Engineer: The target is a DUF3291 domain-containing protein from Pseudoflavitalea sp. G-6-1-2.

Target sequence: MMEFHLAQINIAKMLAPADSPVMAEFMDNLDRINAIADQSEGFVWRLQEEAGNATSVRVYNDDFILVNMSVWTNADTLHQFTYQTAHSDIMRKRRQWFEKMQQMHMVLWYIPAGTTPSVEEAVARLDHVRQHGDTPYAFGFRSRFTPEQAREYINA

Starting minibinder: SLDDEDAVQAFVFVGDDVFLLTANEDGATVEDLDKDSKPEFTVEQEKDGDTWTVKVTNSKSGDYTVLVVKLDGKVTLKEINVKKDSPFDFII

Co-folded model of the target and the binder:
């Protein structure tokens, strides 16, 4: 029986360039926020470049989109991390840094345990949920798919 | 809002709306983090022992989210019923 982990990607559209004064406070907090995730129960992996974060990663040919991608042991561990408020100060200020996106800007999907997703795969999952809504291939928090359902969906 | 150092806090997402739940032994409160008076919402809450169950509903759409929050800090998503699941502009 193959074991699965849960991958997530979310994106946010910056109001100004990453190195601008507008974004400085947010960027100054990234190491702290990433450290909270790194030490959370069920954390497996996150996308990072040489500097320790993903701020240089580009999707959709848009320099203003920030990418966050991580892998968790299951939905419960991701949910517990998502709801904890160690970063409530960041959430209160998010509209100072990021515009409200009109399309789906996050997606979850299952991957075989011990693997890591690529950015190209994550974009395909996000495109899929935008086009089709939630399926076992690509879904949000409102759906309660199991790894078994995802395996059956992919193999069908 | 509650100023108790032992209070448990949790985010609640209802579609595009983000709320901060603060709970302790004596009460639970919900703050709209968007500070936008346009959204109308209702809060239903019930305490059983060391556990709060809190439902936040957008009054216009009928979208809602139910969290179960234990006073030890454990948060469980009990139910989410939204037309569009896009609450997470940014999750770390």
């Amino acid at each position: 029986m193959m074991e699965f982990h849960l991958a997530q990607i979310n994106i946010a559209k910056m109001l100004a360039p990453a190195d601008s004064p507008v974004m400085a406070e947010f960027m100054d907090n990234l190491d702290r926020i990433n450290a909270i995730a790194d030490q959370s129960e069920g954390f497996v992996w996150r996308l990072q470049e040489e500097a320790g974060n993903a701020t240089s990663v580009r999707v959709y040919n848009d320099d203003f989109i920030l990418v966050n991608m991580s892998v968790w042991t299951n939905a419960d561990t991701l949910h517990q991390f998502t709801y904890q408020t160690a970063h409530s100060d960041i959430m209160r200020k998010r509209r100072q840094w990021f515009e409200k996106m009109q399309q789906m800007h996050m997606v979850l999907w299952y991957i075989p345990a011990g693997t890591t997703p690529s950015v190209e795969e994550a974009v395909a999952r996000l495109d899929h949920v935008r086009q089709h809504g939630d399926t076992p291939y690509a879904f949000g928090f409102r759906s309660r798919f199991t790894p078994e359902q995802a395996r059956e969906y992919i193999n069908a | 809002s509650l100023d108790d150092e032992d209070a448990v806090q949790a985010f609640v997402f209802v579609g595009d709306d983000v709320f901060l739940l603060t709970a302790n032994e004596d009460g639970a409160t919900v703050e709209d983090l968007d500070k936008d008076s346009k959204p109308e919402f209702t809060v239903e809450q019930e305490k059983d022992g060391d556990t709060w169950t809190v439902k936040v509903t957008n009054s216009k759409s009928g979208d809602y989210t139910v969290l179960v929050v234990k006073l030890d800090g454990k948060v469980t998503l009990k139910e989410i019923n939204v037309k569009k699941d896009s609450p997470f502009d940014f999750i770390i």

Analyst: The structures are computed rather than measured, so every effect on binding is a prediction.

Engineer: What happens when the binder takes Leu67→Glu, Lys84→Gln, Asp85→Phe and Ile91→Asn?

Analyst: The modelled interaction gets much weaker, and no reliable pose emerges. Leu67 and Ile91 originally touch the target's Tyr83 and Phe81, while Asp85 hydrogen-bonds to the backbone of target Phe141 and Arg142. Polar replacements beside aromatic rings may be costly, but no swap is isolated.

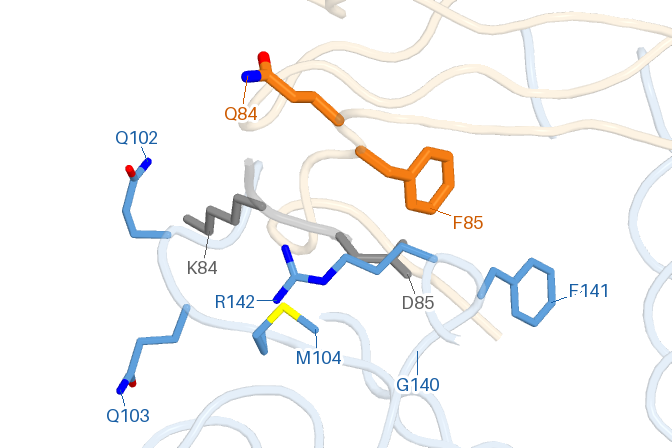
Asp85→Phe and Lys84→Gln overlaid near target Met104, Phe141 and Arg142, with old side chains gray, new ones orange and target residues blue. These views use one predicted model apiece and draw its polar contacts as dashes; the discussion ignores those that don't recur across predictions.

Engineer: And Gln9→Asn, Leu33→Gln, Gly73→Thr and Lys78→Gln?

Analyst: That set is predicted to be strongly deleterious, leaving the pose uncertain. In the starting design, Gln9 rests on target Thr85, Leu33 rests on target Arg92, and Gly73's backbone hydrogen-bonds to target Gln80. Threonine might not tolerate the glycine's backbone shape.

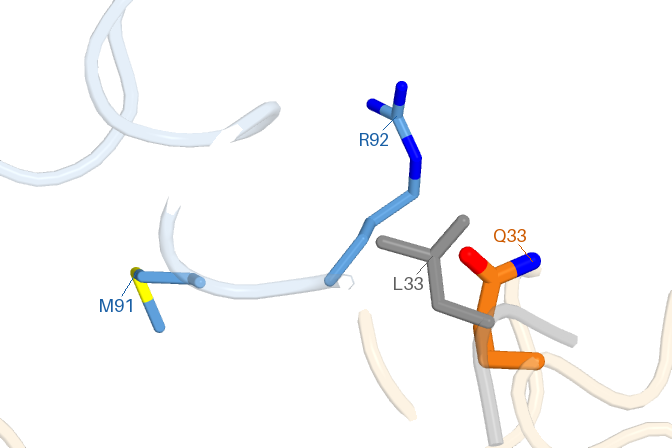
Leu33→Gln beside target Met91 and Arg92.

Engineer: What about Ile91→Leu alone, in the binder's tail?

Analyst: The modelled interaction gets stronger. Isoleucine touches target Phe81 and makes a backbone hydrogen bond to target Asn10; leucine instead lies against the target's Phe26, Leu66, Val67 and Asn68. Its different branching may help the tail settle on this largely hydrophobic patch. This becomes the running best.

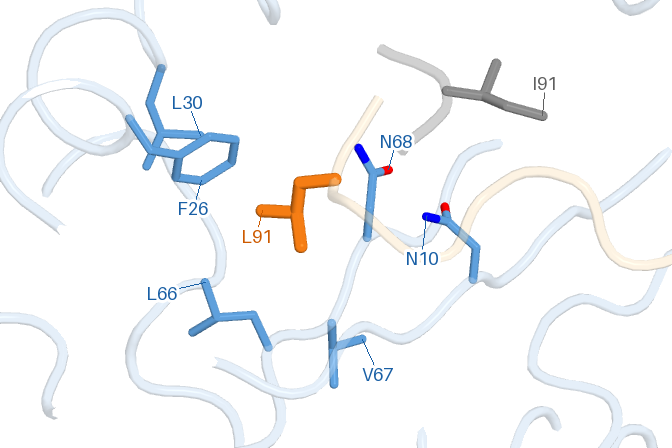
Ile91→Leu among target Asn10, Phe26, Leu66, Val67 and Asn68.

Engineer: On that background, how does Asp89→Ile fare?

Analyst: It is predicted to be highly deleterious. Asp89 forms salt bridges with target Arg94 and Arg95, which isoleucine cannot do. Those may anchor the tail in this design, though the variant has no dependable pose to inspect.

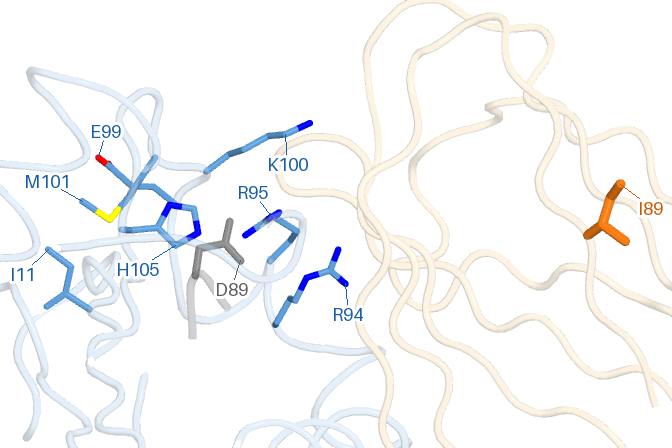
Asp89→Ile overlaid on the earlier pose near target Arg94, Arg95 and His105.

Engineer: Suppose the swaps are Asp16→Glu, Leu20→Ile, Asp34→Tyr and Pro87→Met.

Analyst: The modelled interaction weakens. Glu16 keeps the salt bridge to target Lys100, but Tyr34 trades one with target Arg94 for packing on Arg92. Ile20 leaves target Thr85, and Met87 loses proline's seat on target Met106 and Phe141. Any of these losses could contribute.

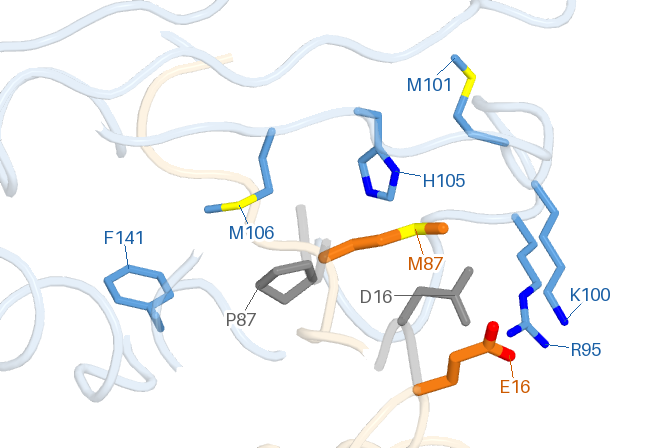
Pro87→Met and Asp16→Glu near target Lys100, Met106 and Phe141.

Engineer: What do Ala10→Gly, Leu20→Glu, Asp34→Glu and Asp85→Gly do?

Analyst: They make the modelled interaction far weaker, with no trustworthy pose. Glycine could loosen the first strand and removes Asp85's side chain from beside target Arg142, while Glu20 puts charge where leucine meets target Thr85.

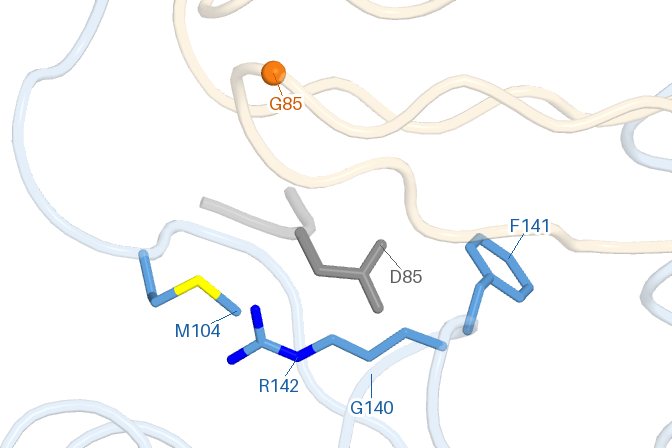
Asp85→Gly overlaid on the earlier pose near target Gly140, Phe141 and Arg142.

Engineer: How about Leu21→Phe, Val82→Asp and Asp89→Ile together?

Analyst: The combination is predicted to be beneficial, and becomes the running best. Ile89 leaves the arginines for the target's Asn10, Thr82 and Phe141, with a backbone hydrogen bond to Asn68. Asp82 keeps valine's backbone bond to target Arg142, and position 21 has no lasting target contact either way. Since Asp89→Ile alone is deleterious in the model, its companions apparently permit a different tail arrangement; the contacts don't show how.

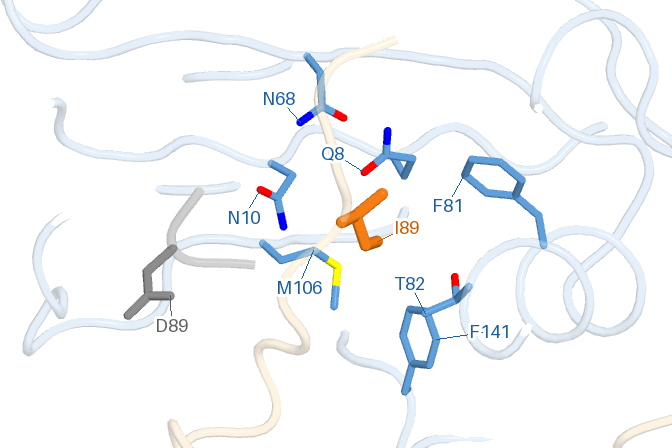
Asp89→Ile among target Asn10, Asn68, Thr82 and Phe141.

Engineer: From there, what comes of Leu77→Lys, Ile80→Met and Phe90→Arg?

Analyst: A much weaker modelled interaction, and a shifted pose. Lys77 abandons the target's His79, Tyr83 and Phe141, and Arg90 leaves its Phe26, His87, Ile90 and Met91. Met80 keeps isoleucine's partners, so charging the other two hydrophobic positions is the likelier cause.

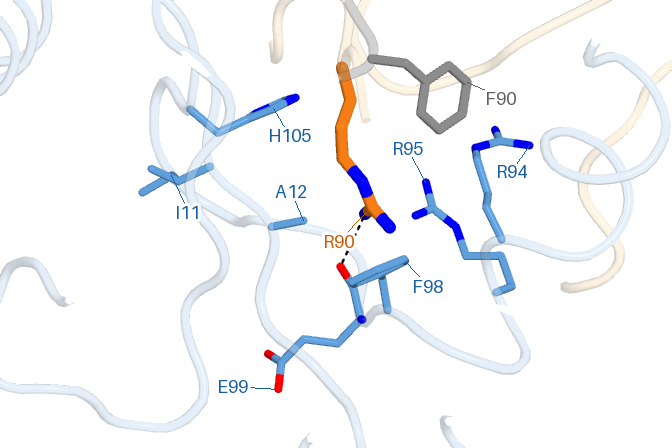
Phe90→Arg near target Arg94, Phe98 and His105.

Engineer: And Phe21→Leu, Ile89→Phe and Leu91→Ile?

Analyst: Together they are predicted to be deleterious. Phe89 reaches target Gln8 and Phe81 but loses Asn10, Phe141 and the backbone bond to Asn68. Ile91 moves from target Asn68 to Ala37, Arg46, Trp72 and Phe81. The ring at 89 may be too bulky, although undoing Phe21 could also matter.

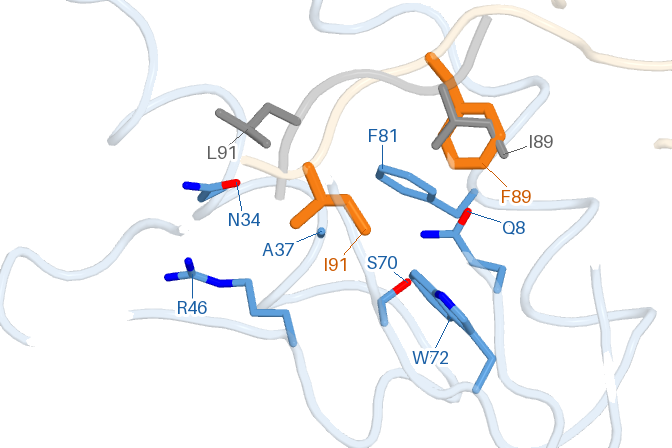
Leu91→Ile and Ile89→Phe near target Gln8, Ala37, Arg46, Trp72 and Phe81.

Engineer: What follows from Phe11→Tyr, Asp85→Leu, Phe90→Thr and Ile92→Asp?

Analyst: The modelled interaction weakens sharply. Tyr11 preserves most of phenylalanine's contacts, but Leu85 loses the salt bridge and hydrogen bonds at target Arg142. Thr90 exchanges broad packing for a hydrogen bond to target His87, and Asp92 brings charge against target Leu30 and Leu66. Those three look like poor chemical matches.

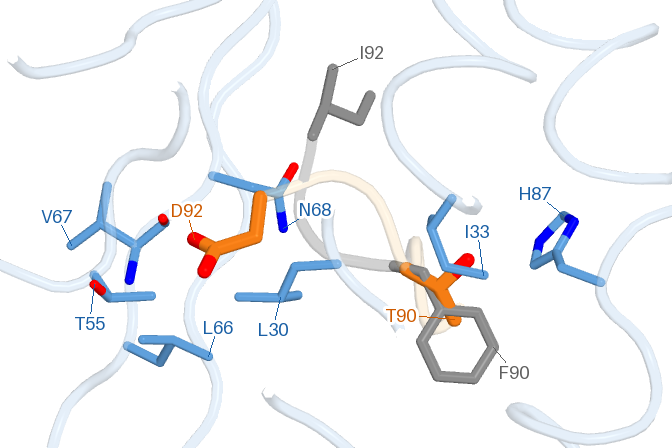
Ile92→Asp and Phe90→Thr near target Leu30, Leu66 and His87.

Engineer: What does Leu20→Ile do by itself?

Analyst: It is predicted to be neutral, so the running best stays. Leucine leans on target Thr85, whereas isoleucine only grazes Thr85, Ser88 and Arg92. That contact probably contributes little.

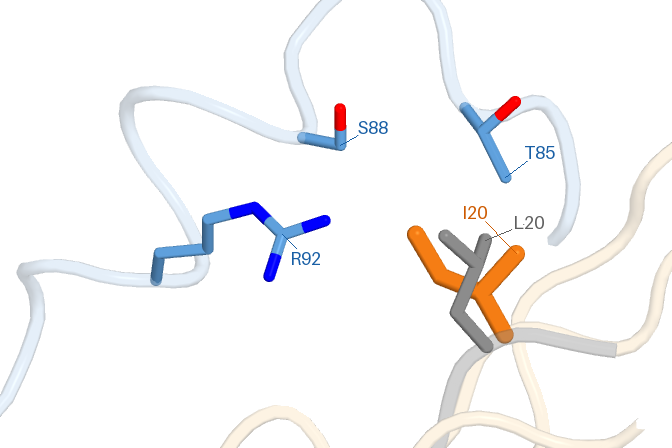
Leu20→Ile beside target Thr85, Ser88 and Arg92.

Engineer: How do Gln9→Tyr, Ile80→Gln and Ser86→Trp compare?

Analyst: They give a weaker modelled interaction. Tyr9 still meets target Thr85, but Gln80 loses target Phe141. Trp86 lies on target Met104, giving up serine's hydrogen bonds with His105. A small polar residue may suit that loop better.

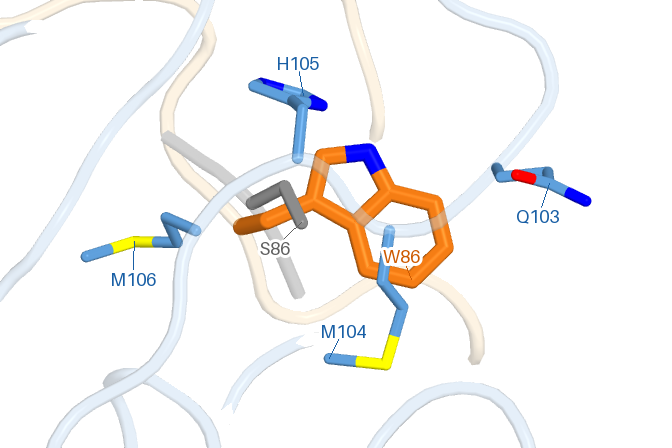
Ser86→Trp near target Met104 and His105.

Engineer: And Phe11→His, Val75→Thr and Asp82→Arg?

Analyst: The predicted effect is deleterious, and the pose moves. His11 and Thr75 both stay on target Tyr83, but binder Phe13 slips off it. Arg82 loses the backbone bond to target Arg142, perhaps through repulsion between like charges.

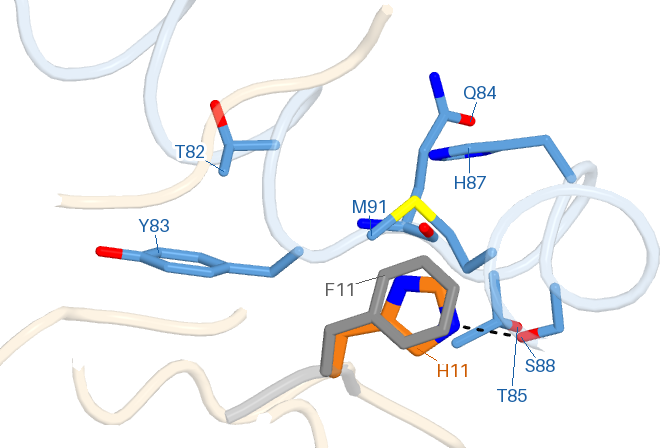
Phe11→His among target Tyr83, Gln84, Thr85, Ser88 and Met91.

Engineer: What about Leu20→Ile, Lys38→Glu, Leu91→Ile and Ile92→Tyr?

Analyst: The modelled interaction strengthens, making this the running best. Tyr92 keeps isoleucine's backbone bond to target Asn34, adds another to Ala54, and spreads over Phe26, Leu30, Leu66, Val67 and Asn68. Ile91 extends from target Asn68 to Ala37, Arg46, Trp72 and Phe81. Ile20 hardly touches the target and Glu38 has no stable contact, so fuller tail packing plausibly explains the gain, though neither tail swap is isolated.

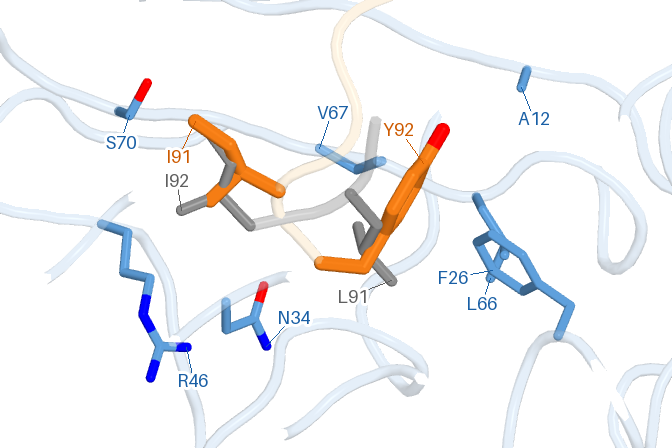
Ile92→Tyr and Leu91→Ile near target Phe26, Asn34, Arg46, Leu66 and Val67.

Engineer: With those in place, how do Gln9→Glu, Ile89→Phe and Tyr92→Leu fare?

Analyst: They are predicted to be deleterious. Glu9 retains the hydrogen bond to target Thr85, but Phe89 holds only target Phe141, and Leu92 loses tyrosine's packing and backbone bonds. The tail seems to fit less well.

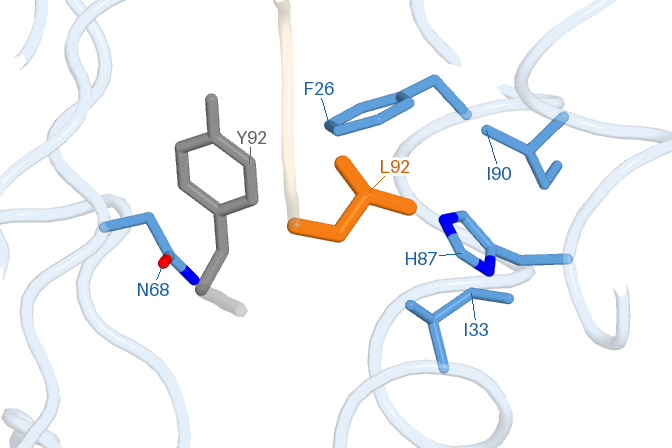
Tyr92→Leu near target Phe26, Ile33 and Asn68.

Engineer: What happens with just Phe11→Arg?

Analyst: The modelled interaction becomes far weaker. Phenylalanine sits among the target's Tyr83, Gln84, Thr85, His87, Ser88 and Met91, bonded backbone to backbone with Tyr83. Arginine keeps only Ser88 and gains a salt bridge to target Asp89, which apparently cannot replace the ring's packing.

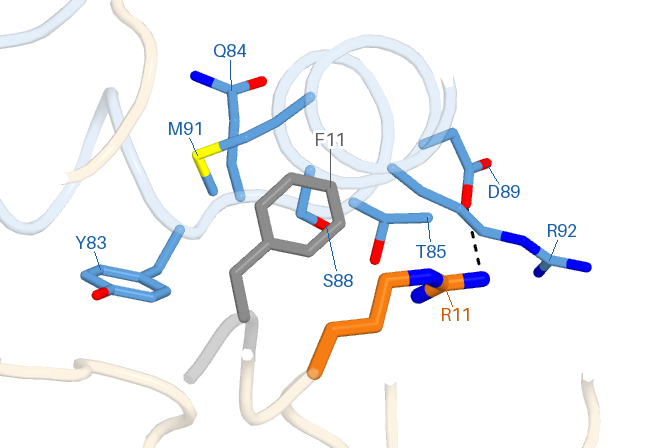
Phe11→Arg near target Tyr83, Ser88, Asp89 and Met91.

Engineer: And Phe11→Leu, Leu67→Ile and Tyr92→Leu?

Analyst: That trio is predicted to be severely deleterious, with no credible pose. It removes two well-packed rings and reshapes Leu67 against target Tyr83. The leucines may be too small, but individual effects can't be separated.

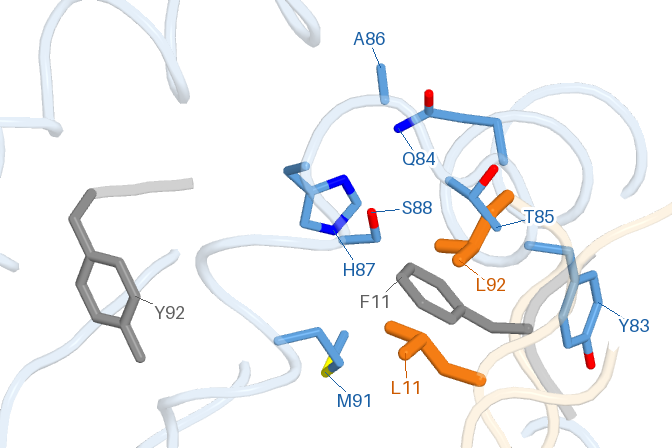
Tyr92→Leu and Phe11→Leu overlaid on the earlier pose, with target Tyr83, Thr85, His87 and Met91.

Engineer: Which candidate is best overall?

Analyst: The one carrying Leu20→Ile, Leu21→Phe, Lys38→Glu, Val82→Asp, Asp89→Ile and Ile92→Tyr, with position 91 back at isoleucine. Its modelled interaction is far stronger than the starting design's, and its interface is confidently predicted.

Final sequence: SLDDEDAVQAFVFVGDDVFIFTANEDGATVEDLDKDSEPEFTVEQEKDGDTWTVKVTNSKSGDYTVLVVKLDGKVTLKEINDKKDSPFIFIY

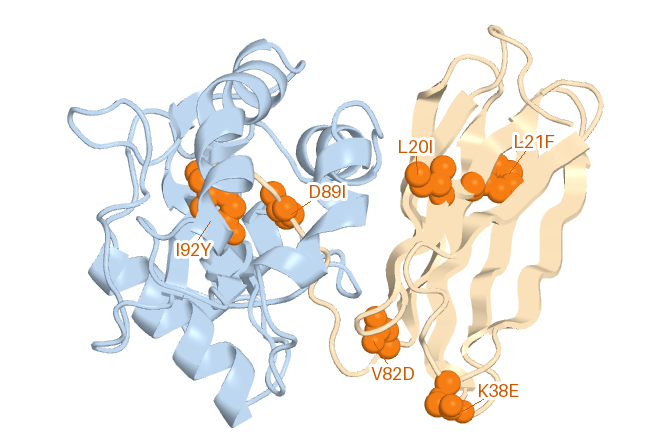
The final complex, with the target pale blue, the binder pale orange and side chains that differ from the start as orange spheres.

Engineer: What does this target want from a binder?

Analyst: The predictions favor hydrophobic strand residues around target Tyr83 and Met91: binder Phe11 above all, supported by Phe13, Leu67, Val75 and Leu77. In the following loop, they favor Asp82 and Asp85 near target Arg142, small polar Ser86 at target His105, and Pro87 against target Met106 and Phe141. The tail does best with alternating branched and aromatic side chains, Ile89, Phe90, Ile91 and Tyr92, covering the target's surface around Asn10, Phe26, Asn68 and Phe81.

They argue against arginine at binder position 11 and, less directly because the swaps come in groups, against charge at 67, 77, 90 or 92, phenylalanine at 89, and removing Asp85. Tail swaps need judging in context: isoleucine at 89 is predicted to be deleterious alone, yet belongs to a beneficial combination with Phe21 and Asp82.